Reading a nanobody interface on a nucleoid-associated protein, one change at a time

The target is a nucleoid-associated protein from Phycisphaerales, and the sequence shown may be one domain of it. Proteins of this class generally bind and help organise bacterial DNA. The binder is a nanobody, a single antibody domain that usually meets its target through three loops, CDR1, CDR2 and CDR3. Everything here, structures and binding outcomes alike, is computed, and none of it has been measured in a laboratory.

Target sequence: MFGIKNMGAIASLMGRKDEIKAAAEELGARIAELRIEGQAGGGACRVVVTGKQRVEKVELDPAVCAGLSASEDSRVQAQRLITEATNDALENCQNRIREMVEAEVKRLGLEDLIPAGGGGGLGSIGKLLG

Starting nanobody: QVQLVESGGGLVQAGGSLRLSCAASGFTISDADMAWYRQAPGKEREWVAAITVLINIIRYADSVKGRFTISRDNAKNTVYLQMNSLKPEDTAVYYCNVQLRIEEYYTKHYWGQGTQVTVSA

Modelled complex:
Amino acid sequence: MFGIKNMGAIASLMGRKDEIKAAAEELGARIAELRIEGQAGGGACRVVVTGKQRVEKVELDPAVCAGLSASEDSRVQAQRLITEATNDALENCQNRIREMVEAEVKRLGLEDLIPAGGGGGLGSIGKLLG
Amino acid sequence: QVQLVESGGGLVQAGGSLRLSCAASGFTISDADMAWYRQAPGKEREWVAAITVLINIIRYADSVKGRFTISRDNAKNTVYLQMNSLKPEDTAVYYCNVQLRIEEYYTKHYWGQGTQVTVSA
């Protein structure tokens, strides 16, 4: 957690408390505005999600729509495409959020206090500072 | 290990034809959704054609309909893009794409390294 080498970093963070909190809030607002697409079936099903983990749009190729009402096998496969596109969109969104957090942590010089790939990085530091 | 290797690109005169190949390994193409994309210099990568195994549908971008044909040879585990009546606007790096299920209801996209197609006036 903290060692002797990090005591100077902690003191620097205390002097930047308001800056770091403002950056975290701004980043959270940018994340909430994200619109990220996922797809399945070579684009036959496309889904858009927001950074608040809400599905905004589902677009289906007419052939997928026809499959939903045809046979049981066709319906199952069409449902699978919708599920896969939705999860693809969520994964893409999570990856984009991770990238944005990592970039902001780097911009603020905070890499030494937050593990790479942590989605809650700036928020974790904000809680530490308190 | 999933790999896609594109080949068949080159320099061709407008009105000419090329056949691109995408040799796949590490999965069976008959069970996979396969697509071709292209990227011209300074532009975003754009979708060209796709095969959806669910209902065996084939889709094309409007800009290539009637000129390009996507197909596959399951025995060779290879996907093709036959490009006829080529135009200078078709100049791009062409990429093969597969979307594979990596666990229940989750997929991952894999890409080849691309093959250059150049169409001269």
């Amino acid at each position: 957690m903290f060692g002797i080498k990090n005591m100077g970093a902690i003191a620097s963070l205390m002097g930047r408390k308001d800056e770091i909190k403002a950056a975290a809030e701004e980043l959270g607002a940018r994340i909430a505005e994200l619109r990220i697409e996922g797809q399945a079936g070579g684009g036959a099903c496309r889904v858009v999600v927001t950074g608040k983990q809400r599905v905004e749009k589902v677009e289906l190729d007419p052939a997928v729509c026809a499959g939903l009402s045809a046979s049981e096998d066709s319906r199952v496969q069409a449902q699978r495409l919708i599920t896969e596109a939705t999860n693809d969109a969520l994964e893409n969104c999570q990856n984009r959020i991770r990238e944005m957090v990592e970039a902001e942590v780097k911009r603020l010089g905070l890499e030494d206090l937050i593990p790479a790939g942590g989605g809650g990085g700036l928020g974790s530091i904000g809680k530490l500072l308190g | 290990q999933v790999q896609l290797v594109e080949s068949g690109g080159g320099l061709v005169q407008a009105g000419g034809s090329l056949r691109l190949s995408c040799a796949a390994s590490g999965f069976t193409i008959s069970d996979a959704d396969m697509a071709w994309y292209r990227q011209a210099p300074g532009k975003e990568r754009e979708w060209v054609a796709a095969i959806t195994v669910l209902i065996n549908i084939i889709r094309y971008a409007d800009s290539v309909k009637g000129r390009f044909t996507i197909s596959r040879d399951n025995a060779k585990n290879t996907v093709y893009l036959q490009m006829n009546s080529l135009k200078p606007e078709d100049t791009a790096v062409y990429y093969c794409n597969v979307q594979l299920r990596i666990e229940e209801y989750y997929t991952k996209h894999y890409w080849g390294q691309g093959t250059q197609v150049t169409v001269s006036a």

Residues are numbered sequentially along each chain. The modelled site on the target combines strand residues such as Q39, A40, A44 and R46, a glycine-rich loop at G41, G42 and G43, and helix residues including A63, L81, E84, N87 and D88. It therefore offers greasy patches, exposed backbone and several charges.

In the starting model, the binder's CDR1 residue D33 hydrogen-bonds through its side chain to the backbone of the target's G41. In CDR2, T52 does the same, L54 rests on L81, and I55 and I57 touch A63. R59 forms a salt bridge with D61 and hydrogen-bonds to the backbone of G42. In CDR3, Q99 hydrogen-bonds to the backbone of Q39, Y105 and Y106 lie near T83 and N87, and T107 touches E84. This design is the first reference, and each trial is compared with the reference of its moment.

In trial 1, D33W in CDR1 and R59M in CDR2 are made together. What happens when two charged side chains give way to tryptophan and methionine? The pair is predicted to weaken binding greatly, so the reference stays. D33 had its hydrogen bond to the G41 backbone, and R59 its salt bridge with D61. The model finds no reliable placement for the variant, so new contacts cannot be read. Methionine has no charge to offer D61, which probably hurts, but the two changes are not separated.

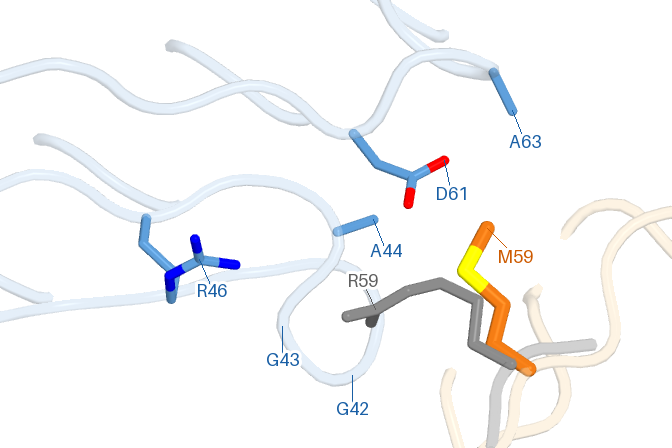
R59M, with the old side chain in gray and the new one in orange, laid onto the earlier design's pose beside target residues G42, G43, A44, R46, D61 and A63 in blue. Dashes in these pictures mark polar contacts in a single prediction; a bond that most other predictions lack is treated as absent in the text.

Trial 2 pairs D33K in CDR1 with Y106F in CDR3. One reverses a charge; the other only removes a hydroxyl group. Does the interface accept both? It is predicted to bind far more weakly, and the reference is unchanged. D33 met G41, while Y106 lay against N87. No dependable pose emerges for the variant. The charge reversal is the more drastic change and may be the likelier culprit, though this trial cannot prove it.

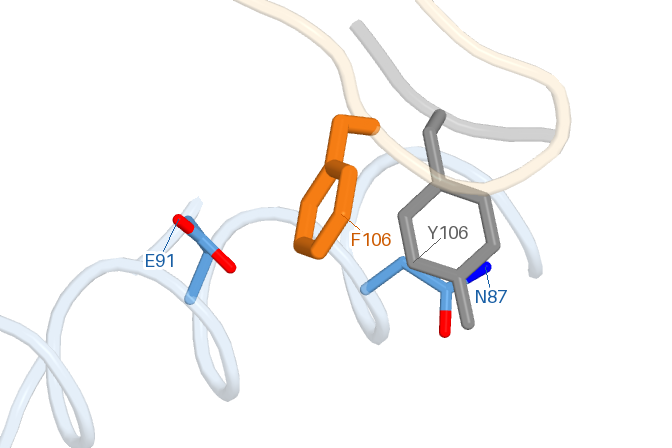
Y106F laid onto the earlier design's pose, with target residues N87 and E91.

Trial 3 makes D33Y in CDR1 and T107H in CDR3. Can larger, ring-bearing side chains serve at these two places? Binding is predicted to weaken greatly, and the reference remains as it was. D33 had bonded to the G41 backbone and T107 had touched E84; where the new side chains would go is not resolved. Both replacements are bulkier, so crowding is a possible cause, but the blame cannot be divided.

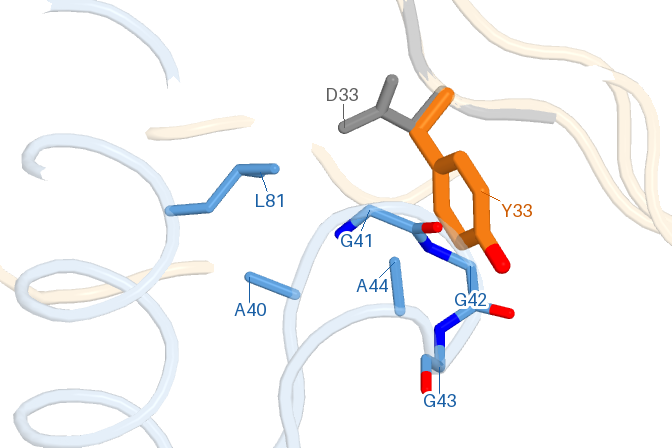
D33Y laid onto the earlier design's pose, with target residues A40, G41, G42, G43, A44 and L81.

In trial 4, D33L and R59L put leucine in both places. Would a greasier surface suit the site? This double change is predicted to weaken binding by a large margin, and it is not kept. Leucine can neither replace D33's hydrogen bond to the G41 backbone nor R59's salt bridge with D61. That loss of polar contact is a reasonable inference, although the variant has no trustworthy pose to confirm it.

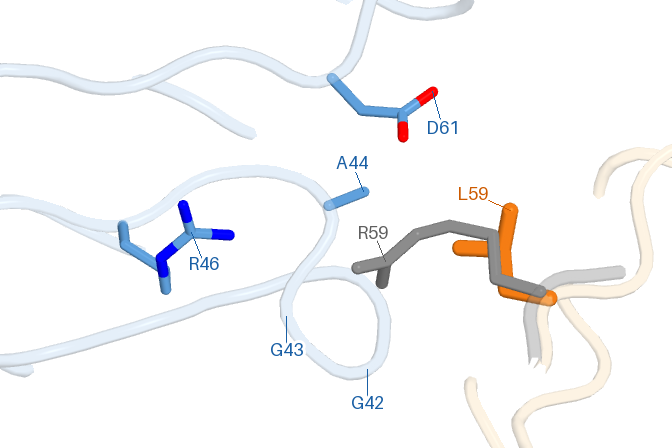
R59L laid onto the earlier design's pose, with target residues G42, G43, A44, R46 and D61.

Trial 5 stays in CDR3, with N97H and T107V. What do a new ring and a swap of hydroxyl for methyl do? Together they are predicted to strengthen binding, and the variant becomes the reference. N97 had no steady contact, and H97 only grazes Q39. V107 keeps T107's contact with E84 and adds D88. Elsewhere, T52 now also meets A44 and L81, and Q99 lies against Q39. Valine's less polar side chain may favor this packing, but the trial does not say which change matters more.

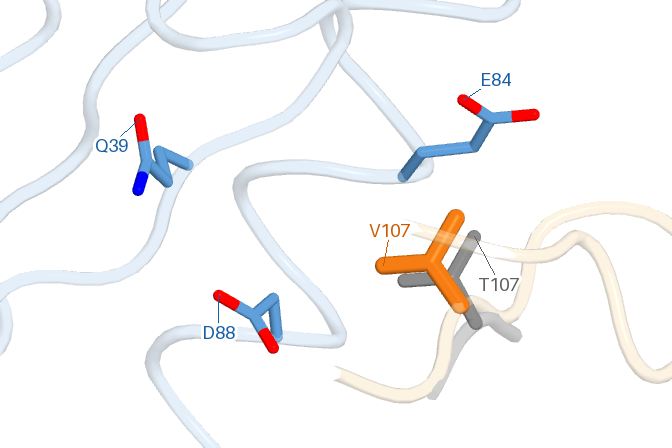
T107V, with target residues Q39, E84 and D88.

Trial 6 turns to CDR2 with I55S and I57D. Can two greasy residues become polar? The pair is predicted to weaken binding greatly, leaving the reference in place. I55 had packed against A63, V64, Q77 and L81, and I57 against A63. The variant's pose is too uncertain to read. Serine and aspartate are poor matches for a largely nonpolar patch, which probably explains the loss, though not how it splits between them.

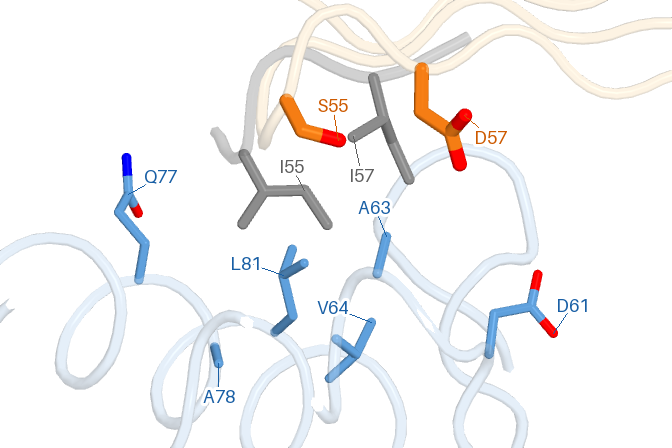
I55S and I57D, with target residues D61, A63, V64, Q77, A78 and L81.

Trial 7 makes R101F and Y106L in CDR3. Is the helix better served by two nonpolar side chains? Binding is predicted to be much weaker, and the reference holds. R101 had formed a salt bridge with E84, and Y106 had packed against N87. Phenylalanine cannot pair with E84's negative charge, a likely cost. With no settled pose, Y106L's share remains unknown.

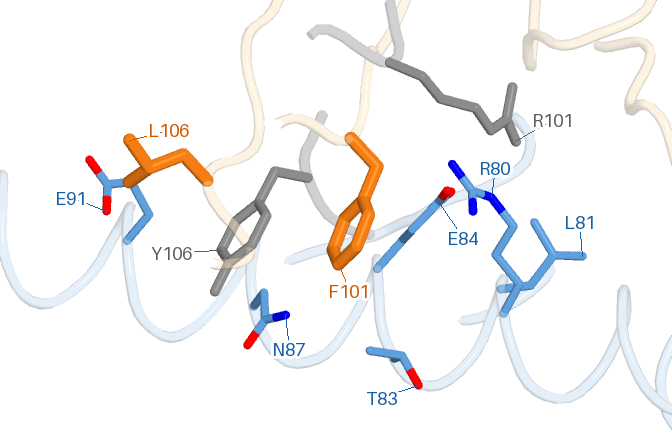
R101F and Y106L, with target residues R80, L81, T83, E84, N87 and E91.

Trial 8 combines R59F in CDR2 with H109L in CDR3. Can nonpolar groups replace these two polar ones? The model predicts much weaker binding, and neither change is carried forward. R59 had its salt bridge with D61 and its bond to the G42 backbone; H109 had a hydrogen bond to D88. Neither new side chain can form such bonds, which fits the result, but the variant's own contacts cannot be trusted.

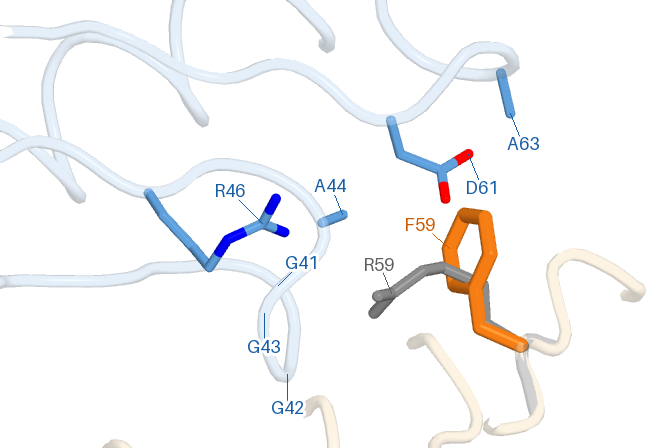
R59F laid onto the earlier design's pose, with target residues G41, G42, G43, A44, R46, D61 and A63.

Trial 9 tests V107S alone, in CDR3. How much does the valine matter beside a small polar serine? The change is predicted to weaken binding, and V107 stays. Valine had packed against E84 and D88, whereas S107 has only a faint contact with D88. Q99 also loses its packing on Q39 and its hydrogen bonds to the backbones of G41 and G42. Serine's smaller side chain probably leaves less to pack with.

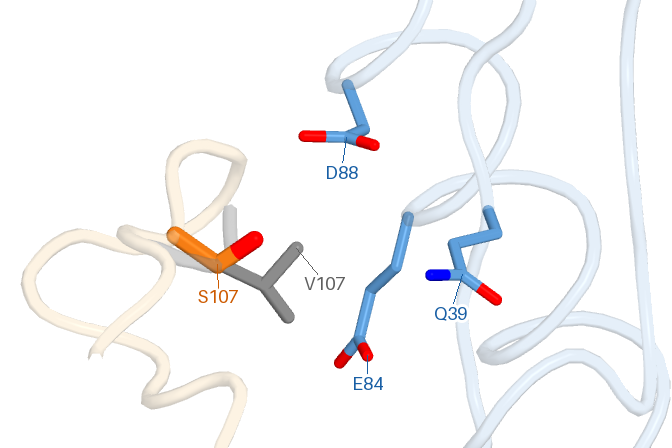
V107S, with target residues Q39, E84 and D88.

Trial 10 makes T52A and I55L in CDR2. One side chain shrinks and loses its hydroxyl; the other keeps its size but changes shape. What is the net effect? The pair is predicted to strengthen binding by a large margin and becomes the reference. A52 gives up T52's hydrogen bond to the G41 backbone and keeps only packing on G41. L55 shifts its contacts from A63 and V64 to S74 and A78, still touches Q77 and L81, and gains a hydrogen bond from its own backbone to Q77. Leucine's shape may suit the helix better, but the credit is shared until the changes are separated.

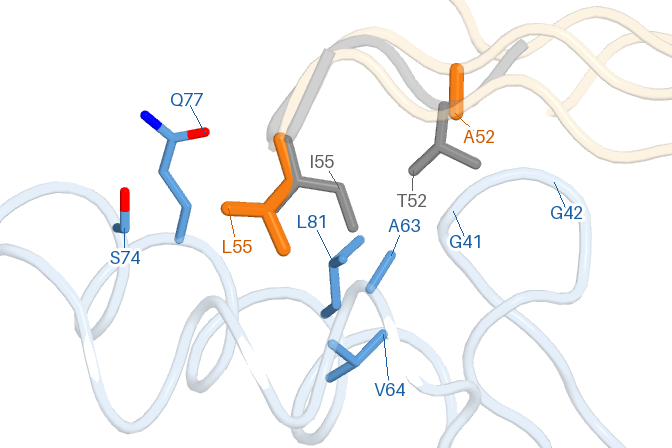
I55L and T52A, with target residues G41, G42, A63, V64, S74, Q77 and L81.

Trial 11 tries Y106I alone in CDR3. Does this position need an aromatic ring? Predicted binding is about unchanged, so the reference keeps Y106. Both side chains pack against N87, and V107 still touches E84. Simple packing seems to be enough here, with or without a ring.

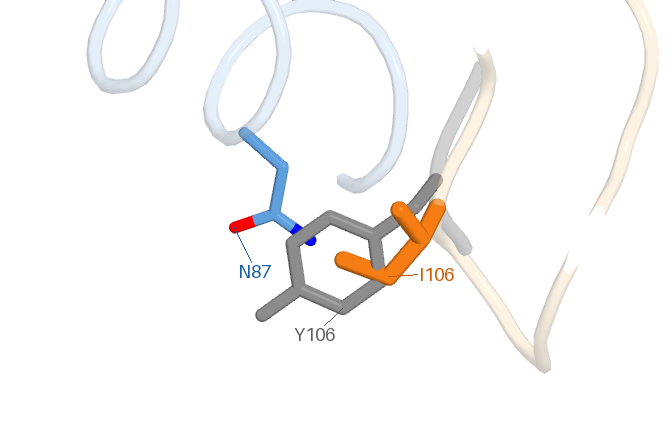
Y106I, with target residue N87.

Trial 12 joins A50M in CDR2 to R101N in CDR3. Can a longer side chain at one place go with a shorter, uncharged one at the other? This is predicted to weaken binding greatly, and the reference stands. M50 keeps A50's contact with G42 and adds A44. N101 replaces R101's salt bridge with a hydrogen bond to E84, and R59 loses its bond to the G42 backbone. Losing the positive charge opposite E84 is a probable cost, but A50M may contribute too.

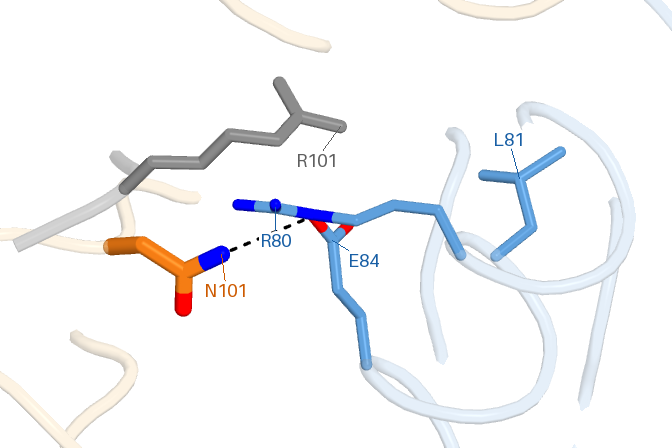
R101N, with target residues R80, L81 and E84.

Trial 13 makes H109N alone in CDR3. Can asparagine do histidine's job? It is predicted to strengthen binding, and N109 enters the reference. Both residues hydrogen-bond to D88, though H109's packing there is no longer seen. Y37 loses a hydrogen bond to Q39, while D33 no longer sits close to the like-charged E84. Asparagine evidently preserves the key polar contact, but these contacts do not clearly explain why it does better.

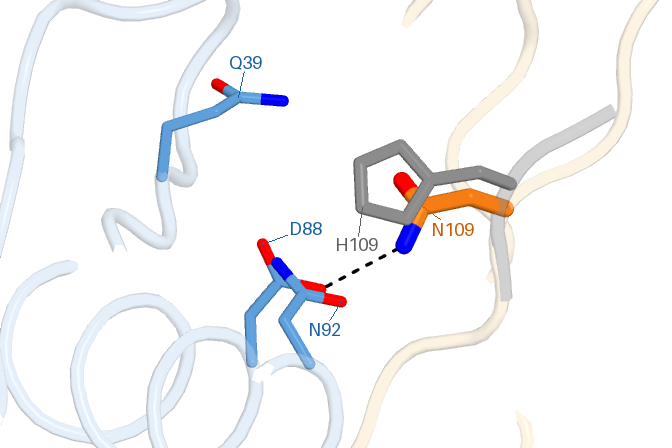
H109N, with target residues Q39, D88 and N92.

Trial 14 pairs D33P in CDR1 with Q99N in CDR3. Do a rigid proline and a shortened amide fit? The pair is predicted to weaken binding greatly, and the reference is kept. D33 by now made only slight contact with G41 and G42, while Q99 hydrogen-bonded to the Q39 backbone and packed on Q39. Asparagine's shorter reach may cost that bond, but no firm pose shows it, and proline may be just as much to blame.

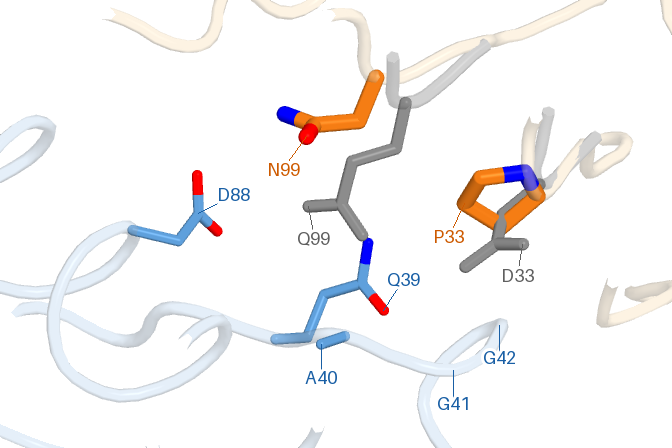
Q99N and D33P laid onto the earlier design's pose, with target residues Q39, A40, G41, G42 and D88.

Trial 15 changes only R59, to tyrosine: R59Y in CDR2. Can a large side chain that still carries a polar group take over? It is predicted to weaken binding greatly, so R59 remains. The arginine bonds to the backbones of G42 and G43, packs on G43 and A44, and forms a salt bridge with D61. Tyrosine lacks the positive charge D61 needs, the likeliest reason for the loss, though its pose is unresolved.

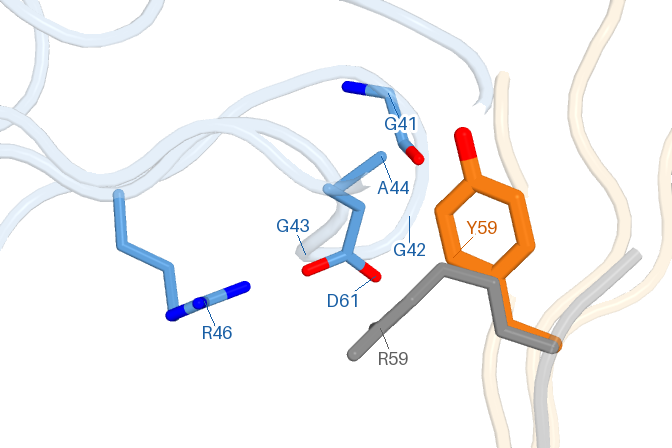
R59Y laid onto the earlier design's pose, with target residues G41, G42, G43, A44, R46 and D61.

Trial 16 makes Q99K and Y105S in CDR3. Is an added positive charge worth having when a nearby aromatic ring is removed? The pair is predicted to weaken binding, and the reference does not move. K99 gains a salt bridge with D88 but loses Q99's contacts with Q39. S105 loses Y105's packing on R80 and T83 and its backbone hydrogen bond to N87, and R101 loses its salt bridge with E84. Serine's small size probably leaves a gap, though Q99K's own effect is not isolated.

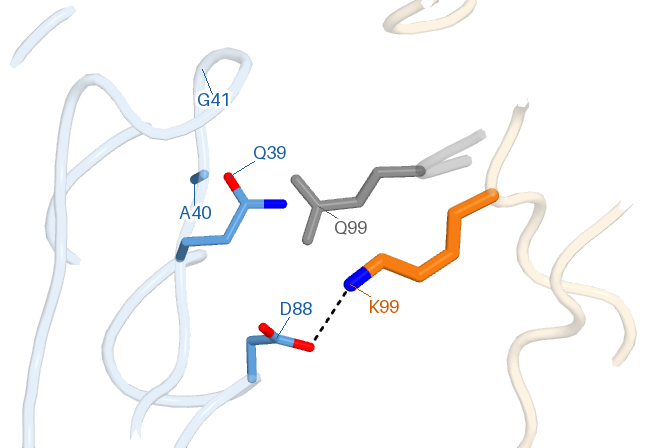
Q99K, with target residues Q39, A40, G41 and D88.

Trial 17 makes L55I alone in CDR2. With A52 in place, does it matter which of these two similar side chains sits at 55? The change is predicted to weaken binding, and L55 stays. I55 keeps L81 but loses S74, Q77 and A78, including the backbone hydrogen bond to Q77. I57 also loses A44, while D33 regains contact with G41. The two side chains are equal in size, so the difference probably lies in leucine's shape.

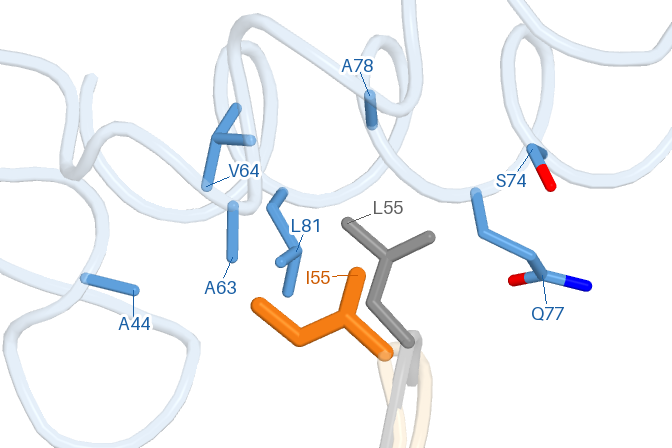
L55I, with target residues A44, A63, V64, S74, Q77, A78 and L81.

Trial 18 makes Y106R and V107T in CDR3. Can a new charge go with a return to threonine? Predicted binding is about the same, and the reference is retained. R106 exchanges packing on N87 for a salt bridge with E91, while T107 keeps E84 but loses D88. Gains and losses may cancel, but the pair cannot show whether either change alone is neutral.

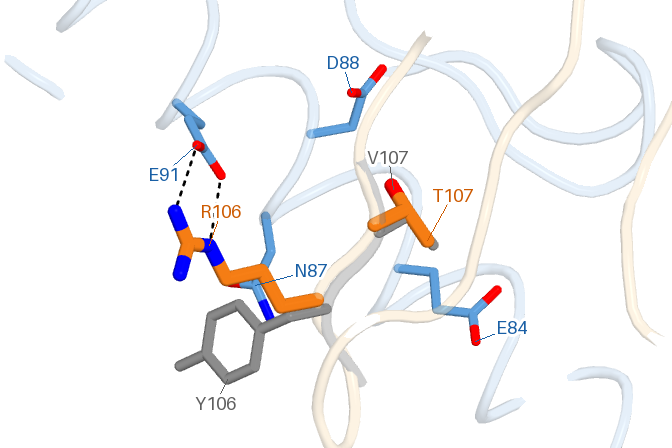
V107T and Y106R, with target residues E84, N87, D88 and E91.

The best design overall is the reference set in trial 13. It carries T52A, I55L, N97H, T107V and H109N, and is predicted to bind far more strongly than the starting nanobody.

Final design: QVQLVESGGGLVQAGGSLRLSCAASGFTISDADMAWYRQAPGKEREWVAAIAVLLNIIRYADSVKGRFTISRDNAKNTVYLQMNSLKPEDTAVYYCHVQLRIEEYYVKNYWGQGTQVTVSA

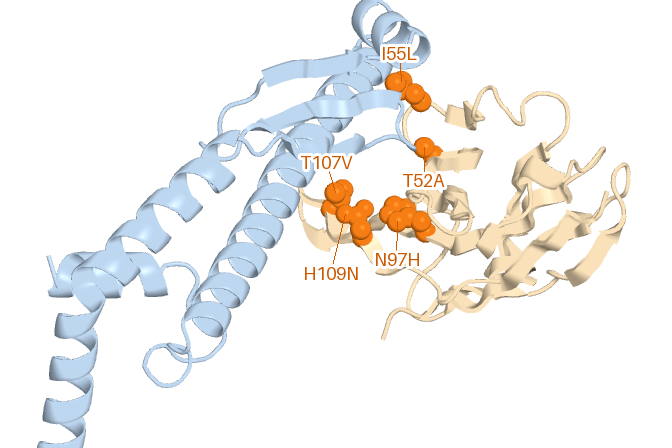
The whole final complex, with the target in pale blue, the binder in pale orange, and the side chains that differ from the start as orange spheres.

What does this target want from a binder? The predictions favor a positive charge at position 59, facing D61 and the glycine loop. Methionine, leucine, phenylalanine and tyrosine all do far worse there, and tyrosine does so as a lone change. Arginine at 101, opposite E84, also looks valuable, but both of its replacements came with another change.

Against the helix around Q77 and L81, the predictions favor a nonpolar side chain at 55, and leucine over isoleucine in the final setting. Polar residues at 55 and 57 are best avoided, though they were tried only together. At 52, small alanine is acceptable alongside L55; its own effect is unknown.

In CDR3, position 109 calls for a side chain that can hydrogen-bond to D88, and asparagine is predicted to be better than histidine. Position 107 favors valine over serine, while threonine holds up when paired with Y106R. Position 106 is tolerant: isoleucine matches tyrosine. Q99 and Y105 are safer kept, since the changes tried there came with losses, always in company.

D33 calls for the most caution. Every replacement tried there accompanies a large predicted loss, yet none was tested alone, and its contact in the later designs is slight. Keeping it is the prudent choice, not a proven need.